The target is an HTH hxlR-type domain-containing protein from the Bacteroidota/Chlorobiota group.

Target sequence: MEKKVCPLQHTLELLGGKWKMAIIYQLSLVSPKRFKELERSVIGITPTMLTTQLKDLEANGLITRKPYATVPPTVEYSLTEIGFSIIPLASQLREWGIKHMKDLGLEEAIDWGV

Starting minibinder: SELEKKIKEKRKKAKELLDIMEKYGVTKSIKGGRVWVKIDKLAFILEGALGGGKGKLSEKELKKYLKELEELIEKAEKLIKEGAEKLKEEKENQ

Nothing here has been measured: the structures and the effects on binding are all computed.

The first design changes the binder's Arg34, in helix 2, to histidine (R34H). The model reports essentially unaltered binding. The arginine hydrogen-bonds to the target's Ser31 and the backbone of Ser28, and rests against Phe84. Histidine keeps the Ser28 backbone bond and the Phe84 contact, adds a bond to the Leu29 backbone, and lies against Val30 and Ser31 without bonding to them. It looks like an even trade between side chains that can both donate hydrogen bonds. The starting sequence remains the working design.

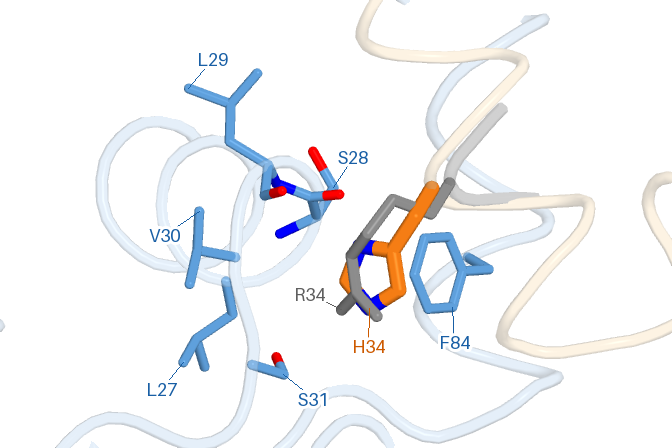
R34H, with the old side chain in gray, the new one in orange and the target's Leu27 to Ser31 and Phe84 in blue. Throughout, dashed lines are the polar contacts of just the one model drawn; the text counts only contacts that most of the models share.

Next come I30R and G33W together, both in helix 2. This variant's affinity is estimated to be close to that of the working design. Ile30 lies against the target's Glu81 and Phe84, and arginine gives that up for a hydrogen bond to the Leu79 backbone. Gly33 only grazes Phe84, whereas tryptophan spreads over Phe84, Ser85 and Pro88. Nearby, the binder's Arg34 loses its bond to the Ser28 backbone and gains one to the Ser31 backbone, while its Trp36 loses touch with Ser91. Gains and losses may be cancelling, and neither change is kept.

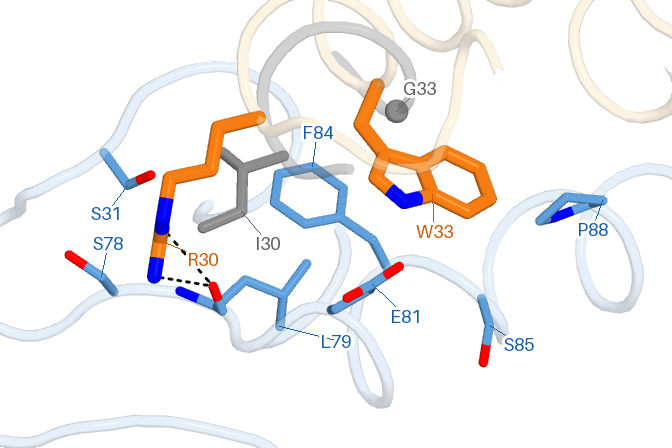
I30R and G33W, with target residues including Leu79, Glu81, Phe84, Ser85 and Pro88.

D40E and I45L are a pair of conservative changes further along helix 2. The variant is predicted to bind about as strongly as the working design. Asp40 hydrogen-bonds to the target's Ser91 and forms a salt bridge with Arg94. Glutamate, one methylene longer, does both and also leans on Ser91. Leucine at 45 meets the target's Val114 just as isoleucine does. With the same chemistry facing the same partners, there is presumably little to gain, and Asp40 and Ile45 stay.

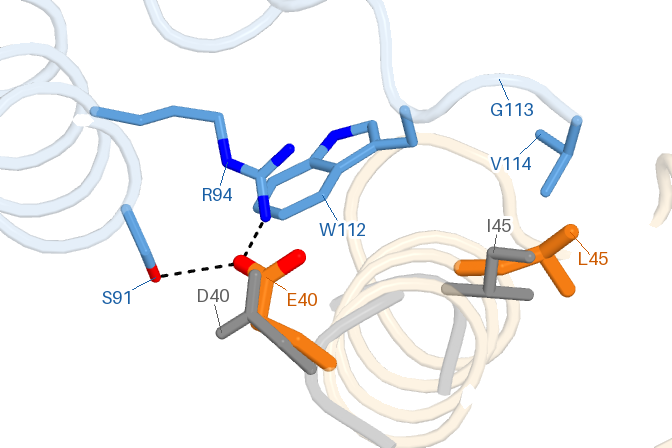
D40E and I45L, with the target's Ser91, Arg94 and Trp112 to Val114.

For V37S, in the middle of helix 2, the model reports improved binding. Val37 sits against the target's Ser28, Leu29, Phe84 and Ile87. Serine keeps only Ser28 as a partner but now hydrogen-bonds to it, and the binder's neighboring Lys38 comes into contact with Leu29. Giving up hydrophobic contact usually costs something, so my reading is that a small hydroxyl group suits the target's serine better, and that removing the branched side chain may let the helix settle against Leu29. V37S goes into the working design.

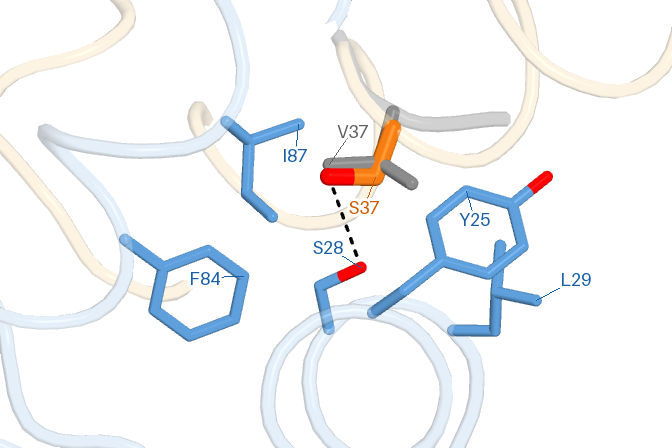
V37S, with the target's Tyr25, Ser28, Leu29, Phe84 and Ile87.

E47L puts a leucine toward the far end of helix 2. The estimated affinity is about level with the working design's. Glu47 lies against the target's Trp112, and so does the leucine. A hydrophobic residue is a natural partner for an indole ring, but glutamate's methylene groups may already supply what this spot can use. Glu47 stays.

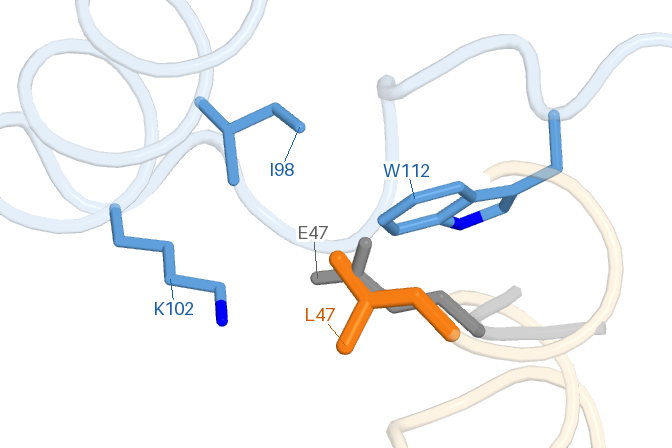
E47L, with the target's Ile98, Lys102 and Trp112.

K15I moves to helix 1. In the prediction, this variant binds about as strongly as the working design. Lys15 forms a salt bridge with the target's Glu95, while isoleucine makes no lasting contact with the target. The bridge therefore seems to be worth little, as is common for charge pairs that water can reach. The change is not carried forward.

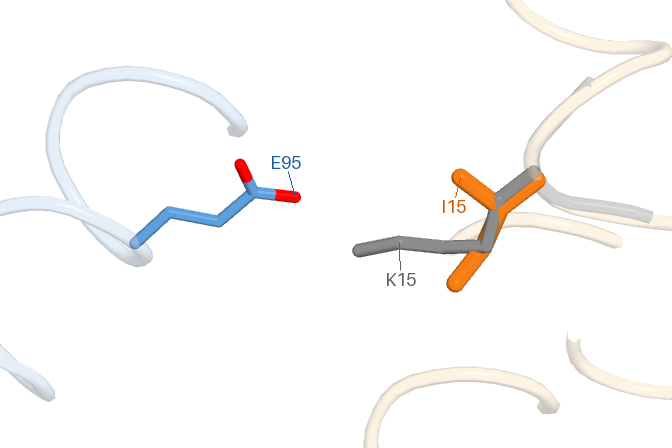
K15I, with the target's Glu95.

Back in helix 2, the model's verdict on K41H is improved binding. In the working design, Lys41 lies against the target's Tyr25 and Leu29. Histidine keeps both contacts and adds a hydrogen bond to Tyr25. That bond is the likeliest source of the gain, and a compact ring also has less freedom to lose on binding than a long lysine chain. The working design now carries V37S and K41H.

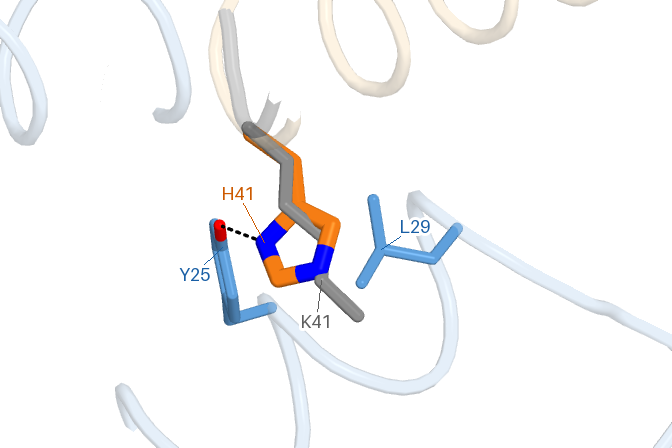
K41H, with the target's Tyr25 and Leu29.

K38A trims a side chain one helical turn earlier. Its affinity is estimated to be lower than the working design's. Lys38 rests on the target's Leu29, which alanine can hardly reach. The binder's Arg34 also loses the hydrogen bonds it makes in the working design to the backbone of Leu27 and Ser28. This suggests that a longer side chain at 38 both covers Leu29 and helps hold this stretch of helix in position for Arg34. The alanine is dropped.

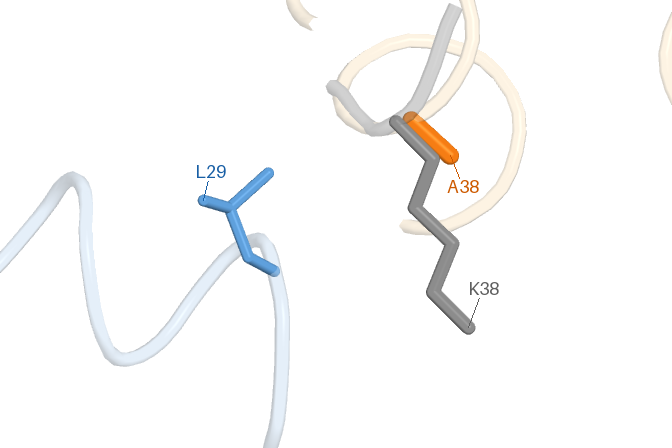
K38A, with the target's Leu29.

F44Y adds a hydroxyl to an aromatic ring in helix 2. The variant is expected to bind about as well as the working design. Phe44 nestles among the target's Arg94, Ile98 and Trp112. Tyrosine keeps those contacts and hydrogen-bonds to the backbone of Asp111, but the binder's Ile45 loses contact with Val114. The ring appears to do the useful work whether or not it carries a hydroxyl. Phe44 is retained.

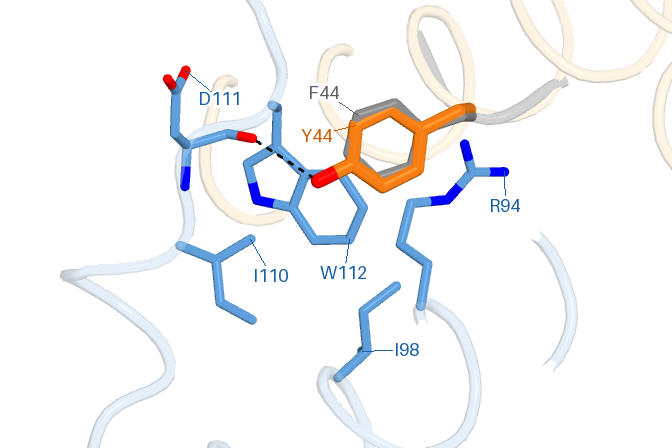
F44Y, with the target's Arg94, Ile98 and Ile110 to Trp112.

For T27I, in the loop before helix 2, the model shows no real change in binding. Thr27 has no consistent contact with the target, and isoleucine only brushes the target's Pro88. The position is probably too peripheral for the extra hydrophobic surface to be buried, and the threonine stays.

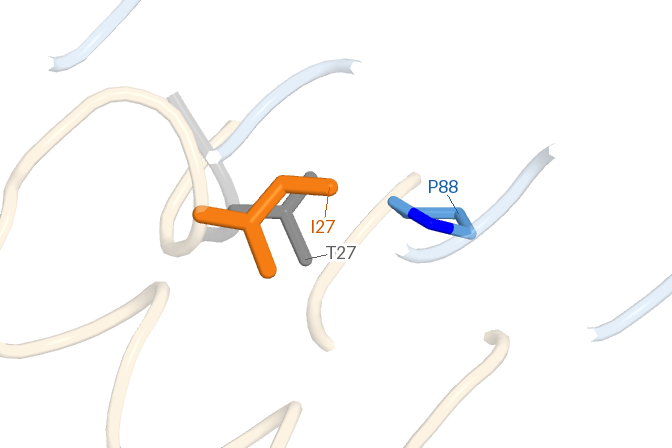
T27I, with the target's Pro88.

The next design combines R34Q in helix 2 with G52A in the loop after it. Its estimated affinity falls below the working design's. Arg34 hydrogen-bonds to the target's Ser31 and to the backbone of Leu27 and Ser28. Glutamine stays against Phe84 but swaps those bonds for one to the Leu29 backbone. At 52, glycine skims the target's Glu107 and Trp112, and alanine adds only a faint touch on Glu108. The binder's Ile45 also comes away from Val114.

I suspect the lost arginine bonds, although histidine was tolerated at 34 earlier, so arginine is not the only option. Replacing a loop glycine can also strain the backbone, and this design cannot separate the two effects. Neither change is kept.

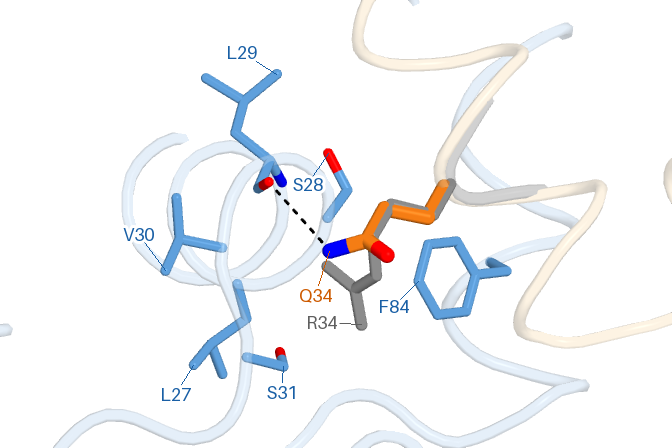
R34Q, with the target's Leu27 to Ser31 and Phe84.

K28M, in the loop before helix 2, is paired with S37E. The variant is predicted to bind far less strongly than the working design. The model cannot place it on the target with any confidence, so there are no new contacts to read. Beforehand, the binder's Lys28 only grazes the target's Glu81, while Ser37 hydrogen-bonds to the target's Ser28. Glutamate at 37 is the more plausible culprit, since it would push a larger, charged group toward the Leu29, Phe84 and Ile87 patch that valine used to touch. K28M is not tested alone, though, and both changes are discarded.

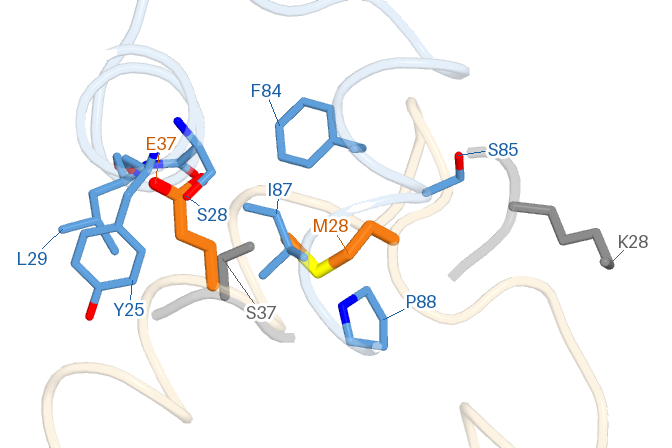
S37E and K28M, with the variant laid onto the earlier design's pose near the target's Tyr25, Ser28, Leu29, Phe84, Ile87 and Pro88.

I45L now appears by itself. The modelled binding is essentially unaltered. Leucine rests on the target's Val114 as isoleucine does, and the binder's Glu47 ends up near the like-charged Glu95 of the target, with no evident net cost. Either aliphatic side chain seems adequate for this contact. The working design keeps Ile45.

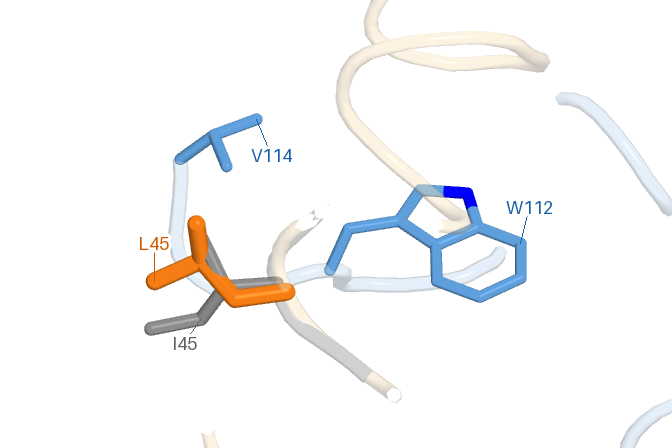
I45L, with the target's Trp112 and Val114.

G33A and K38Q come together in helix 2. This variant's affinity is estimated to be higher than the working design's. Where Gly33 scarcely reaches the target's Phe84, alanine sets a methyl group against the ring, and alanine is also generally better than glycine at stabilizing a helix. Glutamine at 38 preserves lysine's contact with the target's Leu29, the one that alanine largely lost, and adds a hydrogen bond to the Leu29 backbone. Either change or both could account for the gain. Both join the working design.

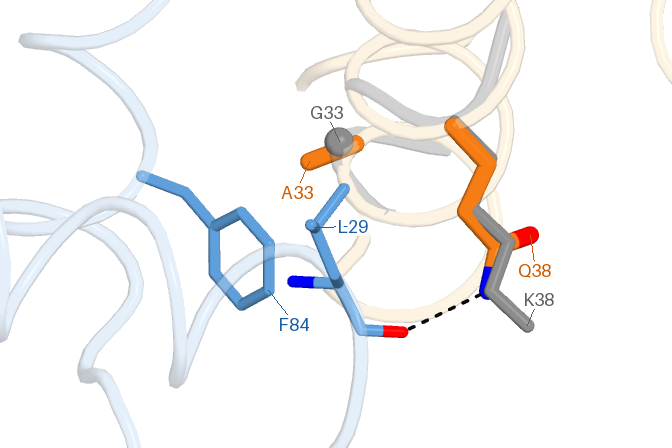
K38Q and G33A, with the target's Leu29 and Phe84.

A33D then changes that new alanine to aspartate. The variant is expected to bind far more weakly than the working design, and no reliable bound arrangement emerges for it. Ala33 sits against the target's Phe84, so aspartate would presumably press a carboxylate onto a nonpolar ring, shedding water with little in return. Aspartate is also a poorer helix former. Size alone is an unlikely explanation, since tryptophan was accommodated here alongside I30R. Ala33 stays.

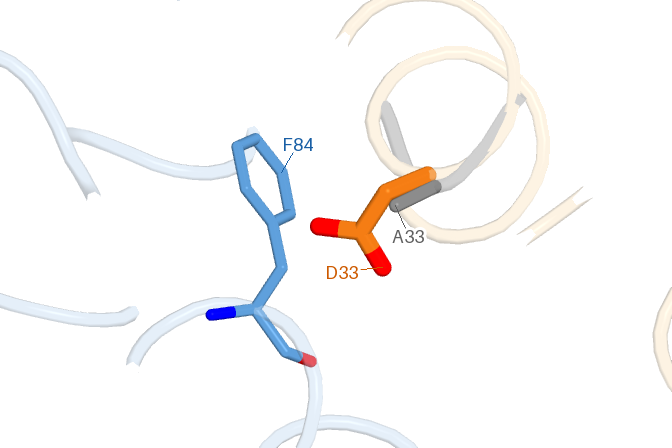
A33D, with the variant laid onto the earlier design's pose beside the target's Phe84.

F44Y is tried again, this time with Ala33 and Gln38 present. The model reports about the same binding as for the working design. Tyrosine once more keeps phenylalanine's contacts with the target's Arg94, Ile98 and Trp112 and bonds to the Asp111 backbone. This time Ile45 holds on to Val114, so the loss of that contact is unlikely to have been hiding a benefit earlier. The new bond may simply replace one that water would make. Phe44 remains.

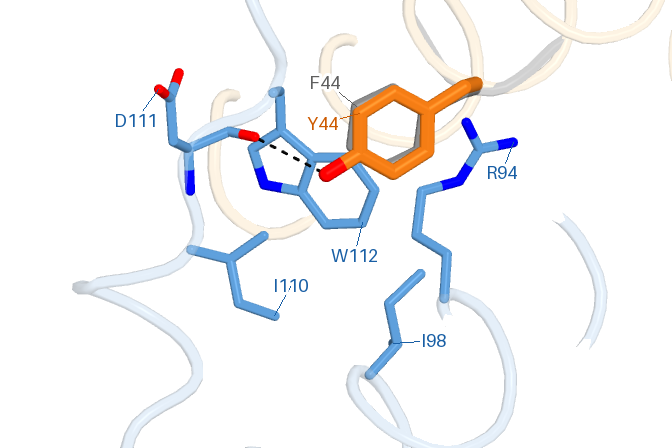
F44Y in the updated working design, with the target's Arg94, Ile98 and Ile110 to Trp112.

E71K reverses a charge in helix 3. The estimated affinity is close to the working design's. Neither glutamate nor lysine makes a persistent contact with the target from this position, which fits the lack of effect. The change is not kept.

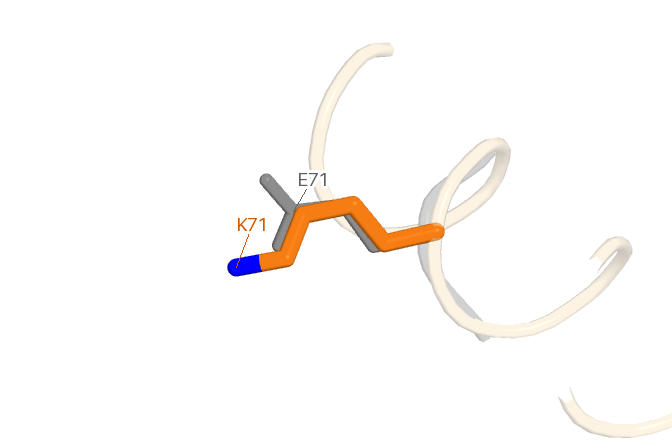
E71K, with no target residue close enough to be drawn.

The best design overall carries G33A, V37S, K38Q and K41H. It is predicted to bind far better than the starting design, and its interface is modelled with confidence.

Final sequence: SELEKKIKEKRKKAKELLDIMEKYGVTKSIKGARVWSQIDHLAFILEGALGGGKGKLSEKELKKYLKELEELIEKAEKLIKEGAEKLKEEKENQ

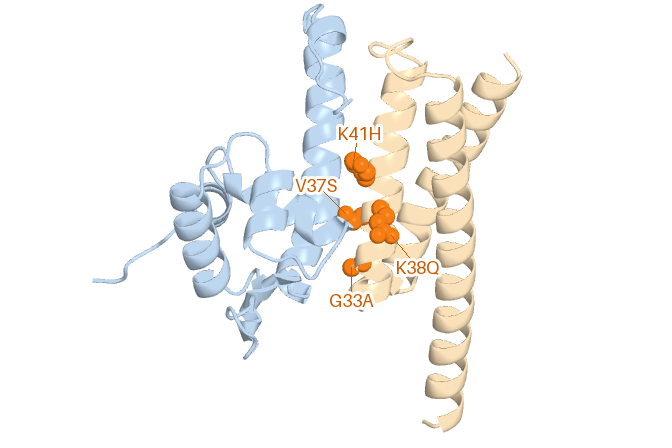
The whole final complex, with the target in pale blue, the binder in pale orange and the side chains that differ from the start as orange spheres.

What the predictions favor against this target is a binder whose helix 2 fits closely against the target's Tyr25 to Ser31 stretch and Phe84. On the binder, that means a serine at 37 to bond with Ser28 and a histidine at 41 to bond with Tyr25 while touching Leu29. Position 38 needs enough length to cover Leu29 and position 33 does well with a small nonpolar group against Phe84, with glutamine and alanine favored as a pair. Position 34 suits a hydrogen-bond donor that reaches the backbone around Ser28, as arginine and histidine both do.

The rest of the modelled interface rests on the binder's Trp36 against Ile87, Pro88 and Ser91, an acidic residue at 40 for Ser91 and Arg94, an aromatic ring at 44 for Arg94, Ile98 and Trp112, and an aliphatic residue at 45 for Val114. The changes tried at 40, 44 and 45 make little predicted difference, as do those at 15, 27, 47 and 71, while Trp36 is never varied.

The predictions argue most clearly against aspartate at 33 and against cutting 38 back to alanine. Glutamate at 37 and glutamine at 34 are also best avoided, though each was seen only alongside another change.